Designing a nanobody against ribonuclease P protein component 2

The target is ribonuclease P protein component 2 from unclassified Thermoplasmata, possibly a single domain of it: MLVIIKEGRRRRYIGFEVKPLKDVCFTKKQIIEEIQKKCPLIFEKDCKEADIYLIKYNDEKGIVRCKHTDKETTIKLLKSINKISNKKVTIETLGTSGTIKSLVRKHIKK

The starting nanobody, numbered sequentially rather than by an antibody scheme: QVQLVESGGGLVQAEGSLRLSCLVSGDISTEYLIGWYRQAPGKQREFVARIIGESNIKYADSVRGRFTISKDNSKKTLYLQMGSLQPEDTAVYYCRLLYRRSYWGQGTQVTVSS

Here is the predicted structure of the unmutated complex.
Amino acid sequence: MLVIIKEGRRRRYIGFEVKPLKDVCFTKKQIIEEIQKKCPLIFEKDCKEADIYLIKYNDEKGIVRCKHTDKETTIKLLKSINKISNKKVTIETLGTSGTIKSLVRKHIKK
Amino acid sequence: QVQLVESGGGLVQAEGSLRLSCLVSGDISTEYLIGWYRQAPGKQREFVARIIGESNIKYADSVRGRFTISKDNSKKTLYLQMGSLQPEDTAVYYCRLLYRRSYWGQGTQVTVSS
């Protein structure tokens, strides 16, 4: 199991939804910042080193890209986020896919 | 924004000891990963030891049992006590804080002569 073989180039996309306690909206930058705080704790790497990227965020839904081998760990990362800009939230995953198009069709544009 | 300043490096004979310090500027929560890395000439930077929170400590296998990492939150200082030093421990030692992104110090040279 060598990290530099083809498996390191495969990606997974995870759809998620942010459910704030109040009716409050967050910017993509705010979501990025919270994910960035978690990468060190979950991966012992910053998000760039761990290949974790927020692809989209609008309408309280988003897509994170990760290595396919990190799918479950990335879901753990997302679920560990319980506040954004000091406002309490719950994050739920909506589904995963090997392509953005399939994920968006099934879970984001609904 | 965040600055890290290492100190305590120097020249020491084999089997000797050194204590490195890393002073962290700014207000940083204890949720961070903070640790030590090192880079020998011609080699890639490698992990040495790190703390997450107050007691979640990890060491590289090459230093386990010889090095001790600790921190003093009131002094905003990370320490590395290095014992039983060998020439292979010769490197520039870097302090690293992982909070959203990586912050690195400029490093302190440790040279172990035989």

Every structure and binding outcome here is a computational prediction, and none comes from an assay.

What happens when the binder's CDR3 takes the substitution S to T at position 102?

Prediction: The variant outperforms the starting nanobody in silico. S102 hydrogen-bonds to D46 in a target loop; T102 keeps that bond and adds one involving the backbone, while the binder's L98 slips off D46. Threonine retains the hydroxyl, and its branch may steady the local conformation. This becomes the working design.

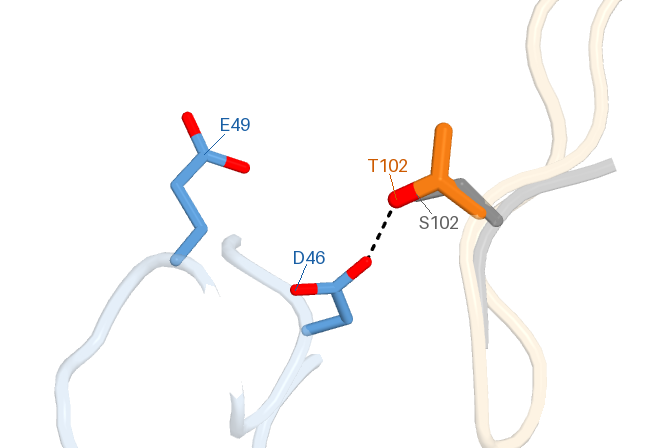
S to T at position 102 beside target D46 and E49, with the old side chain gray, the new one orange and target residues blue. Here and below, any dashes link polar atoms that lie close in one sampled model; a bond that most other predictions lack is treated as absent in the text.

How does R to F at position 100, also in CDR3, fare?

Prediction: It outperforms the working design in silico and is carried forward. R100 lies against helical target residues E33 and Q36, forming a salt bridge with E33. F100 gives up the bridge but covers both residues and K37, which the binder's T30 now meets too. A flat ring against the carbon stems of these polar side chains seems worth more than the charge pair.

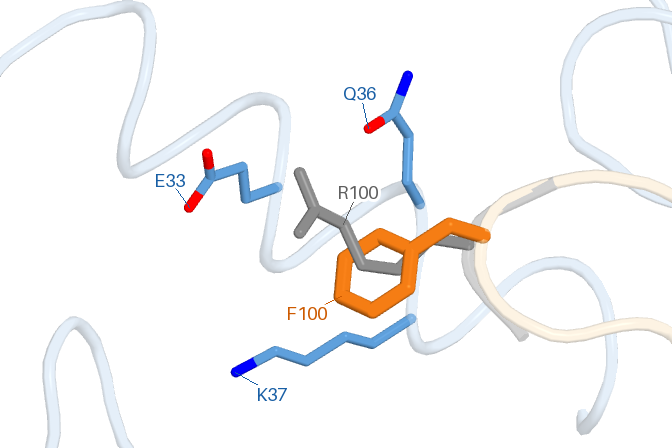
R to F at position 100, with target E33, Q36 and K37.

What about I to Y at position 52, in CDR2, together with F to L at position 100?

Prediction: In silico, the pair underperforms by a wide margin. The binder's I52 had rested on target E44, and its F100 on the helix; now no reliable binding arrangement emerges. Added bulk at 52 or the missing ring at 100 could be responsible.

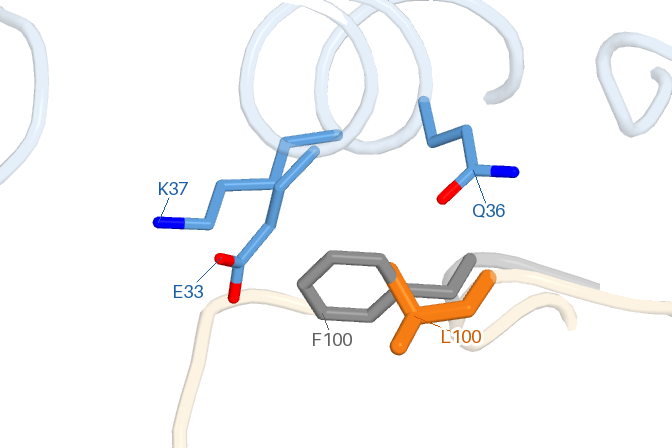
F to L at position 100, with target E33, Q36 and K37.

Suppose we combine L to R at position 33, in CDR1, with K to R at position 58, in CDR2?

Prediction: This trial greatly underperforms in silico, and the complex cannot be placed with confidence. The binder's L33 had leaned on target E44, while its K58 had no stable contact. A long, charged arginine may fit poorly at 33 despite the nearby acid, though neither substitution is tested alone.

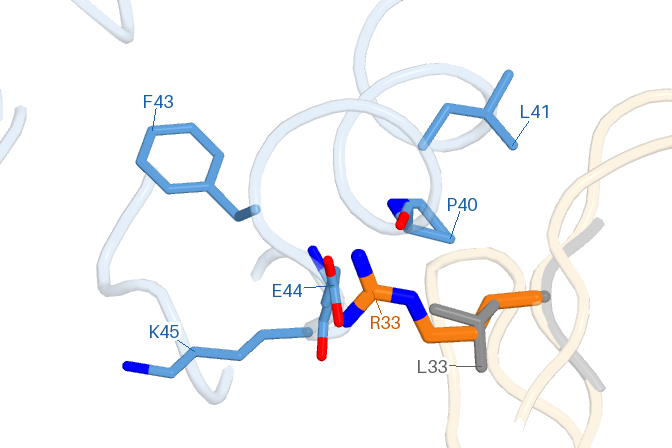
L to R at position 33, overlaid on the earlier design's pose, with target P40, L41, F43, E44 and K45.

What follows from E to D at position 31, in CDR1, plus I to A at position 52?

Prediction: The variant badly underperforms in silico. The binder's E31 had touched target L41 and its I52 target E44. Both substitutions shorten a contacting side chain, which may be why no dependable complex forms in the model.

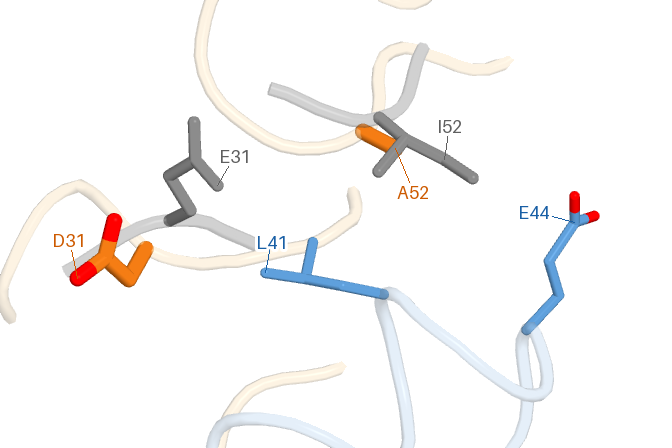
I to A at position 52 and E to D at position 31, with target L41 and E44.

How do R to N at position 96 and F to Y at position 100 do together in CDR3?

Prediction: They underperform the working design in silico. The binder's R96 forms a salt bridge with target E49, whereas N96 finds no lasting partner. Its Y100 keeps target E33 and K37 but loses Q36, and neighbouring contacts reshuffle. Either the lost charge or the added hydroxyl could carry the cost.

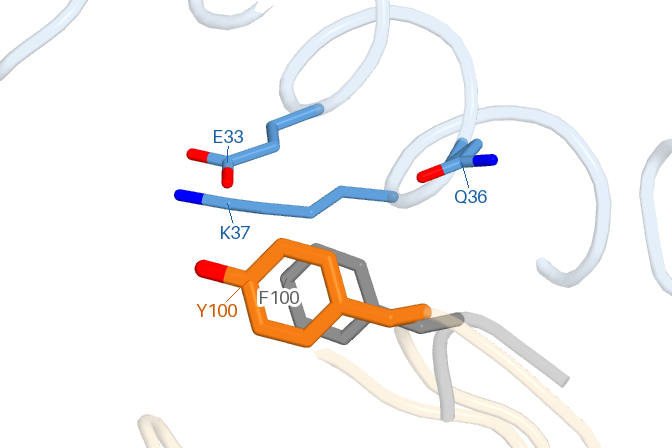
F to Y at position 100, with target E33, Q36 and K37.

What does Y to R at position 99, in CDR3, do?

Prediction: It underperforms severely in silico. The binder's Y99 only grazes target P40, yet with R99 the binding mode becomes uncertain. So light a contact does not explain the result; perhaps the ring supports the loop, or a positive charge is unwelcome near target K37.

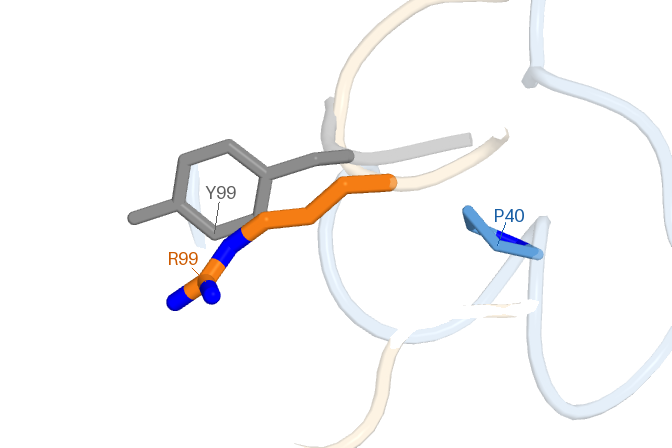
Y to R at position 99, with target P40.

And I to Q at position 52, on its own?

Prediction: In silico it heavily underperforms the working design. The binder's I52 had pressed against target E44, and Q52 yields no trustworthy pose. This single substitution suggests that a branched, nonpolar side chain matters here, even beside an acidic residue.

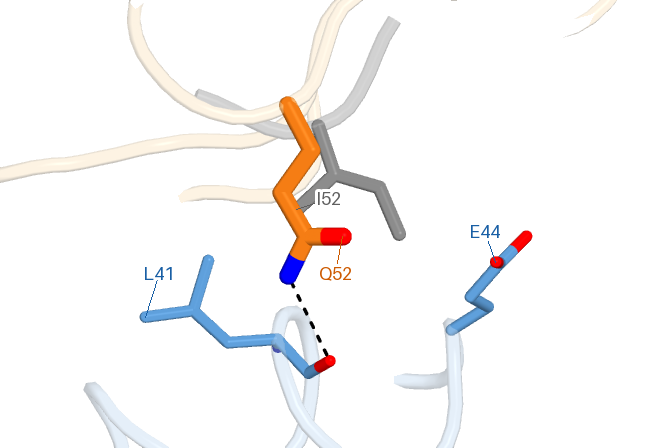
I to Q at position 52, with target L41 and E44.

What comes of two CDR1 substitutions, S to D at position 29 and L to V at position 33?

Prediction: The pair outperforms in silico by a large margin and becomes the working design. The binder's S29 had no stable partner, but D29 forms a salt bridge with target K37. Where its L33 met target E44, V33 sits on the nonpolar P40 and L41. The binder's Y99 also gains K37, while its T30 leaves K37 and its E31 leaves L41. Both charge pairing and better hydrophobic matching plausibly help, but their shares cannot be separated.

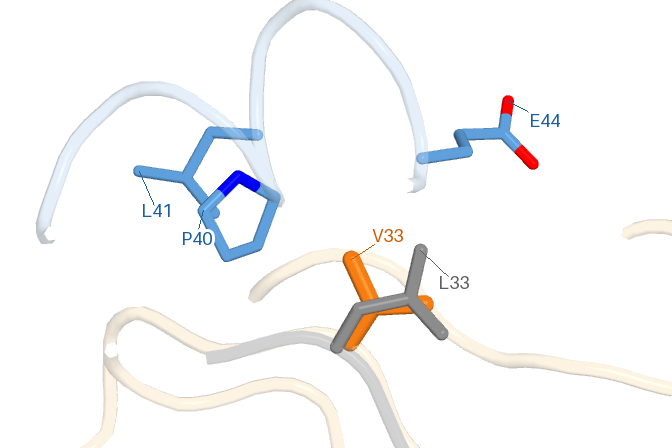
L to V at position 33, with target P40, L41 and E44.

What is the effect of Y to S at position 32, in CDR1?

Prediction: The substitution underperforms in silico. Both side chains merely brush target L41, so direct contact explains little. The binder's Y99 loses target K37 as its E31 settles against that lysine, hinting that the ring at 32 helps arrange its neighbours.

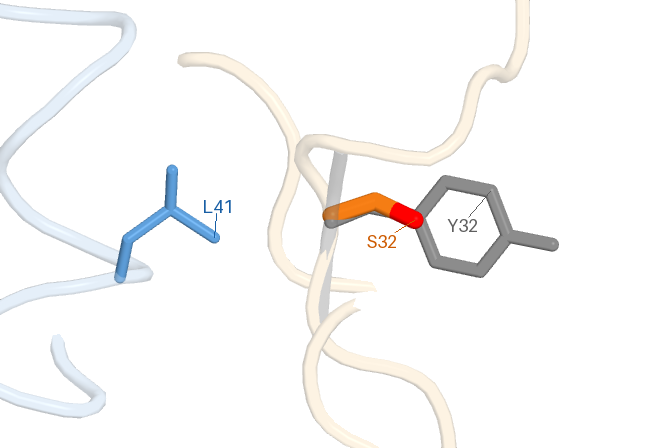
Y to S at position 32, with target L41.

Now what about N to D at position 56, in CDR2?

Prediction: The variant performs about the same in silico, and the working design stays as it is. Neither side chain makes steady contact with the target, so the new charge probably has nothing to act on.

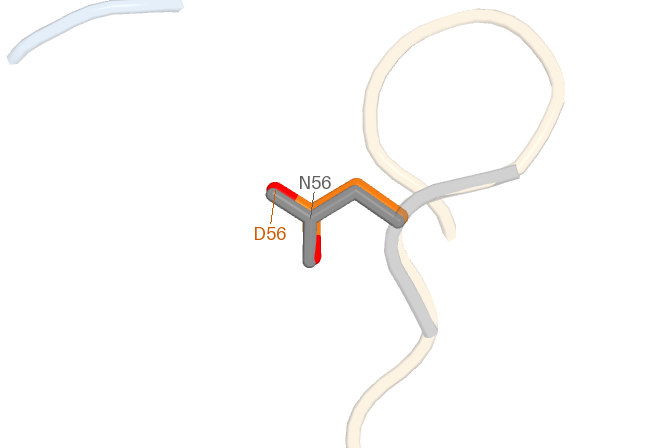
N to D at position 56, with no target residue close enough to be drawn.

How does the binder respond to I to L at position 52 with F to P at position 100?

Prediction: It underperforms dramatically in silico. The binder's I52 touches target L41 and E44, but L52 keeps only L41, and P100 loses the helix contacts of F100. The pose shifts. Despite new contacts from the binder's Y37, F47 and R50, its salt bridges from D29 to target K37 and from R50 to target E44 break. Proline may distort CDR3, though leucine could contribute as well.

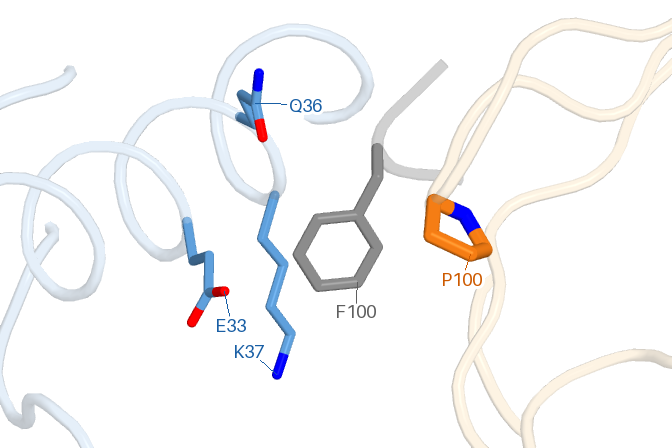
F to P at position 100, with target E33, Q36 and K37.

What if the only substitution is F to D at position 100?

Prediction: In silico, this markedly underperforms. The binder's F100 covers target E33, Q36 and K37, whereas D100 scarcely reaches the last two; a regained contact between its E31 and target L41 does not compensate. Aspartate offers little packing surface and may be repelled by target E33, so a nearby lysine does not seem reason enough to add an acid.

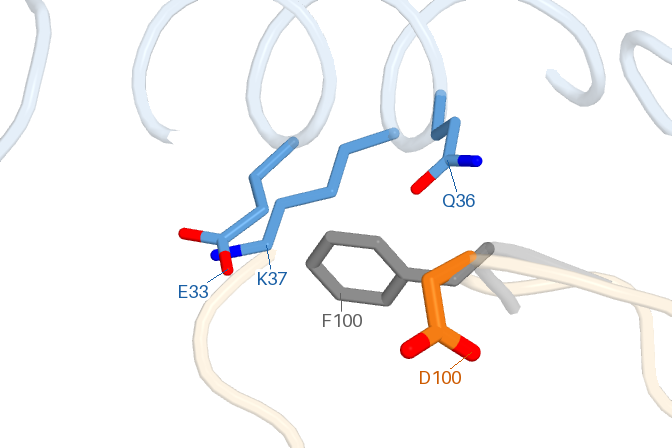
F to D at position 100, with target E33, Q36 and K37.

Where does L to Y at position 98, in CDR3, lead?

Prediction: The variant drastically underperforms in silico. The binder's L98 nestles among target P40, E44 and K45, while Y98 leaves the docking unresolved. The larger, rigid ring probably does not fit that space.

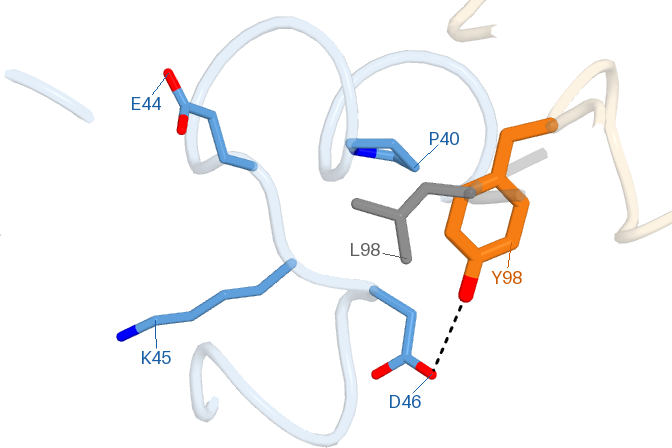
L to Y at position 98, with target P40, E44, K45 and D46.

What about V to R at position 33 alongside F to W at position 100?

Prediction: Together they underperform by a long way in silico, with no convincing complex. The binder's V33 had lain on target P40 and L41, and its F100 on E33, Q36 and K37. Arginine brings charge to a nonpolar patch and tryptophan may crowd the helix; either could be the cause.

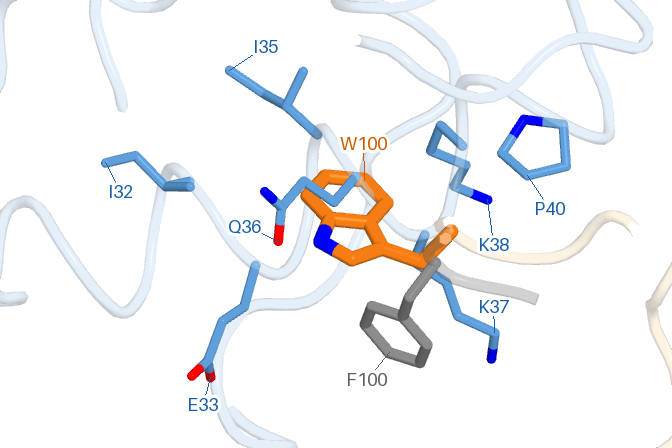
F to W at position 100, overlaid on the earlier design's pose, with target I32, E33, I35, Q36, K37, K38 and P40.

How does L to V at position 98 fare?

Prediction: It underperforms the working design in silico. Like L98, the binder's V98 touches target P40 and K45, but it trades E44 for D46. The binder's T30, E31 and R50 pick up contacts, yet its D29 and Y99 both lose target K37. With tyrosine also disfavored, leucine's size and shape seem to seat the binder best.

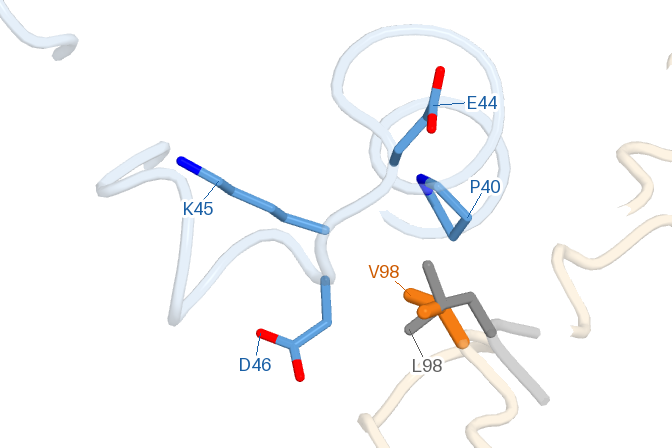
L to V at position 98, with target P40, E44, K45 and D46.

And if L to V at position 98 comes with F to Y at position 100?

Prediction: This combination also underperforms the working design in silico. The binder's V98 again swaps target E44 for D46, and its D29 and Y99 again release K37. Its Y100 holds target Q36 and K37 but not E33. The result resembles valine alone, so tyrosine brings no evident rescue.

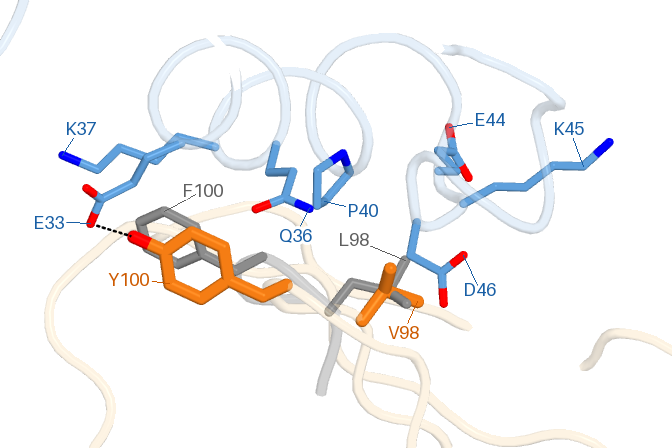
F to Y at position 100 and L to V at position 98, with target E33, Q36, K37, P40, E44, K45 and D46.

What happens when E to M at position 31 accompanies L to V at position 98?

Prediction: The pair greatly underperforms in silico. In the working design, the binder's E31 forms a salt bridge with target K37; M31 has no steady contact. The changes seen with V98 recur, so neither CDR1 acid now pairs with that lysine, although the binder's T102 gains a hydrogen bond to target E49. The drop exceeds that of valine alone, suggesting that the glutamate matters.

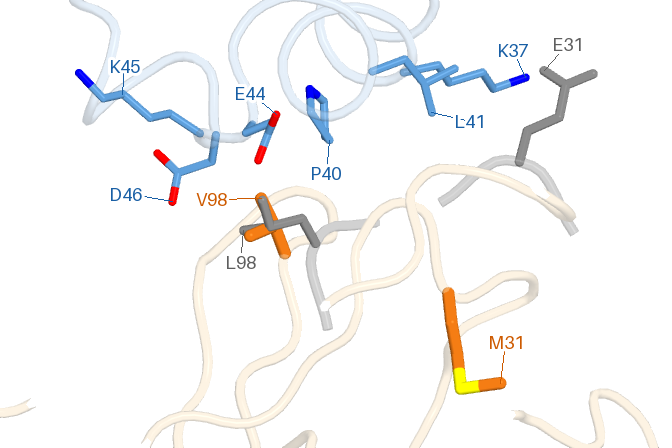
L to V at position 98 and E to M at position 31, with target K37, P40, L41, E44, K45 and D46.

What results from F to T at position 100 with T to H at position 102?

Prediction: In silico, the variant severely underperforms. The binder's T100 retains target Q36 and K37 but loses E33. Its H102 abandons the hydrogen bonds of T102 to target D46, instead bonding to and resting on E49, while its L98 gains D46. Reduced helix coverage and the lost bonds could both contribute.

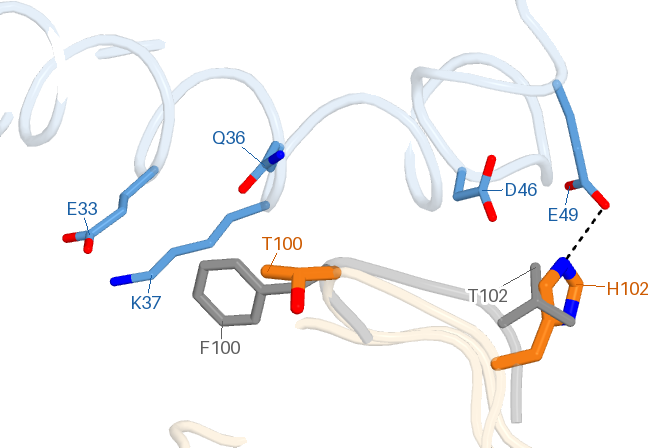
F to T at position 100 and T to H at position 102, with target E33, Q36, K37, D46 and E49.

The best design overall carries S to D at position 29, L to V at position 33, R to F at position 100 and S to T at position 102. It far outperforms the starting nanobody in silico, with a confidently predicted interface.

Its sequence is: QVQLVESGGGLVQAEGSLRLSCLVSGDIDTEYVIGWYRQAPGKQREFVARIIGESNIKYADSVRGRFTISKDNSKKTLYLQMGSLQPEDTAVYYCRLLYFRTYWGQGTQVTVSS

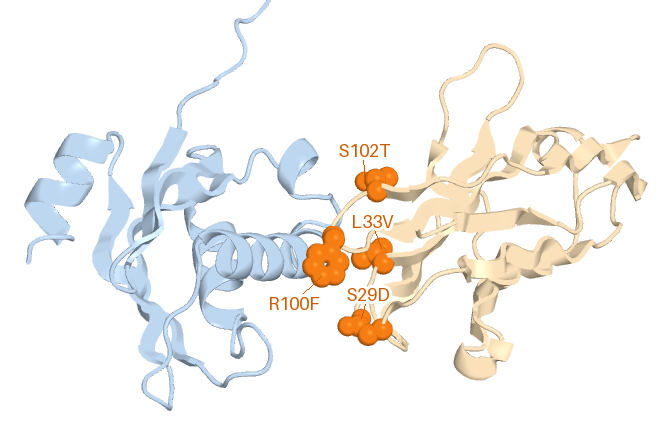
The whole final complex, with the target pale blue, the binder pale orange and side chains that differ from the start as orange spheres.

So what does this target want from a binder? Along its helix, the predictions favor acids at binder positions 29 and 31 to pair with target K37, tyrosine at 99 against the same lysine, and phenylalanine at 100 across target E33, Q36 and K37. Around target P40, L41 and the following loop, they favor closely fitting aliphatic side chains: valine at binder position 33, isoleucine at 52 and leucine at 98. The binder's R50 supplies a salt bridge to target E44, and threonine at 102 hydrogen-bonds to target D46.

The predictions argue against aspartate at binder position 100, arginine at 99, glutamine at 52, tyrosine or valine at 98 and serine at 32. Arginine at 33 also looks unfavorable, though it appears only in combinations. Even on this highly charged surface, the modelled interface favors snug nonpolar packing, with charges placed where they have a partner.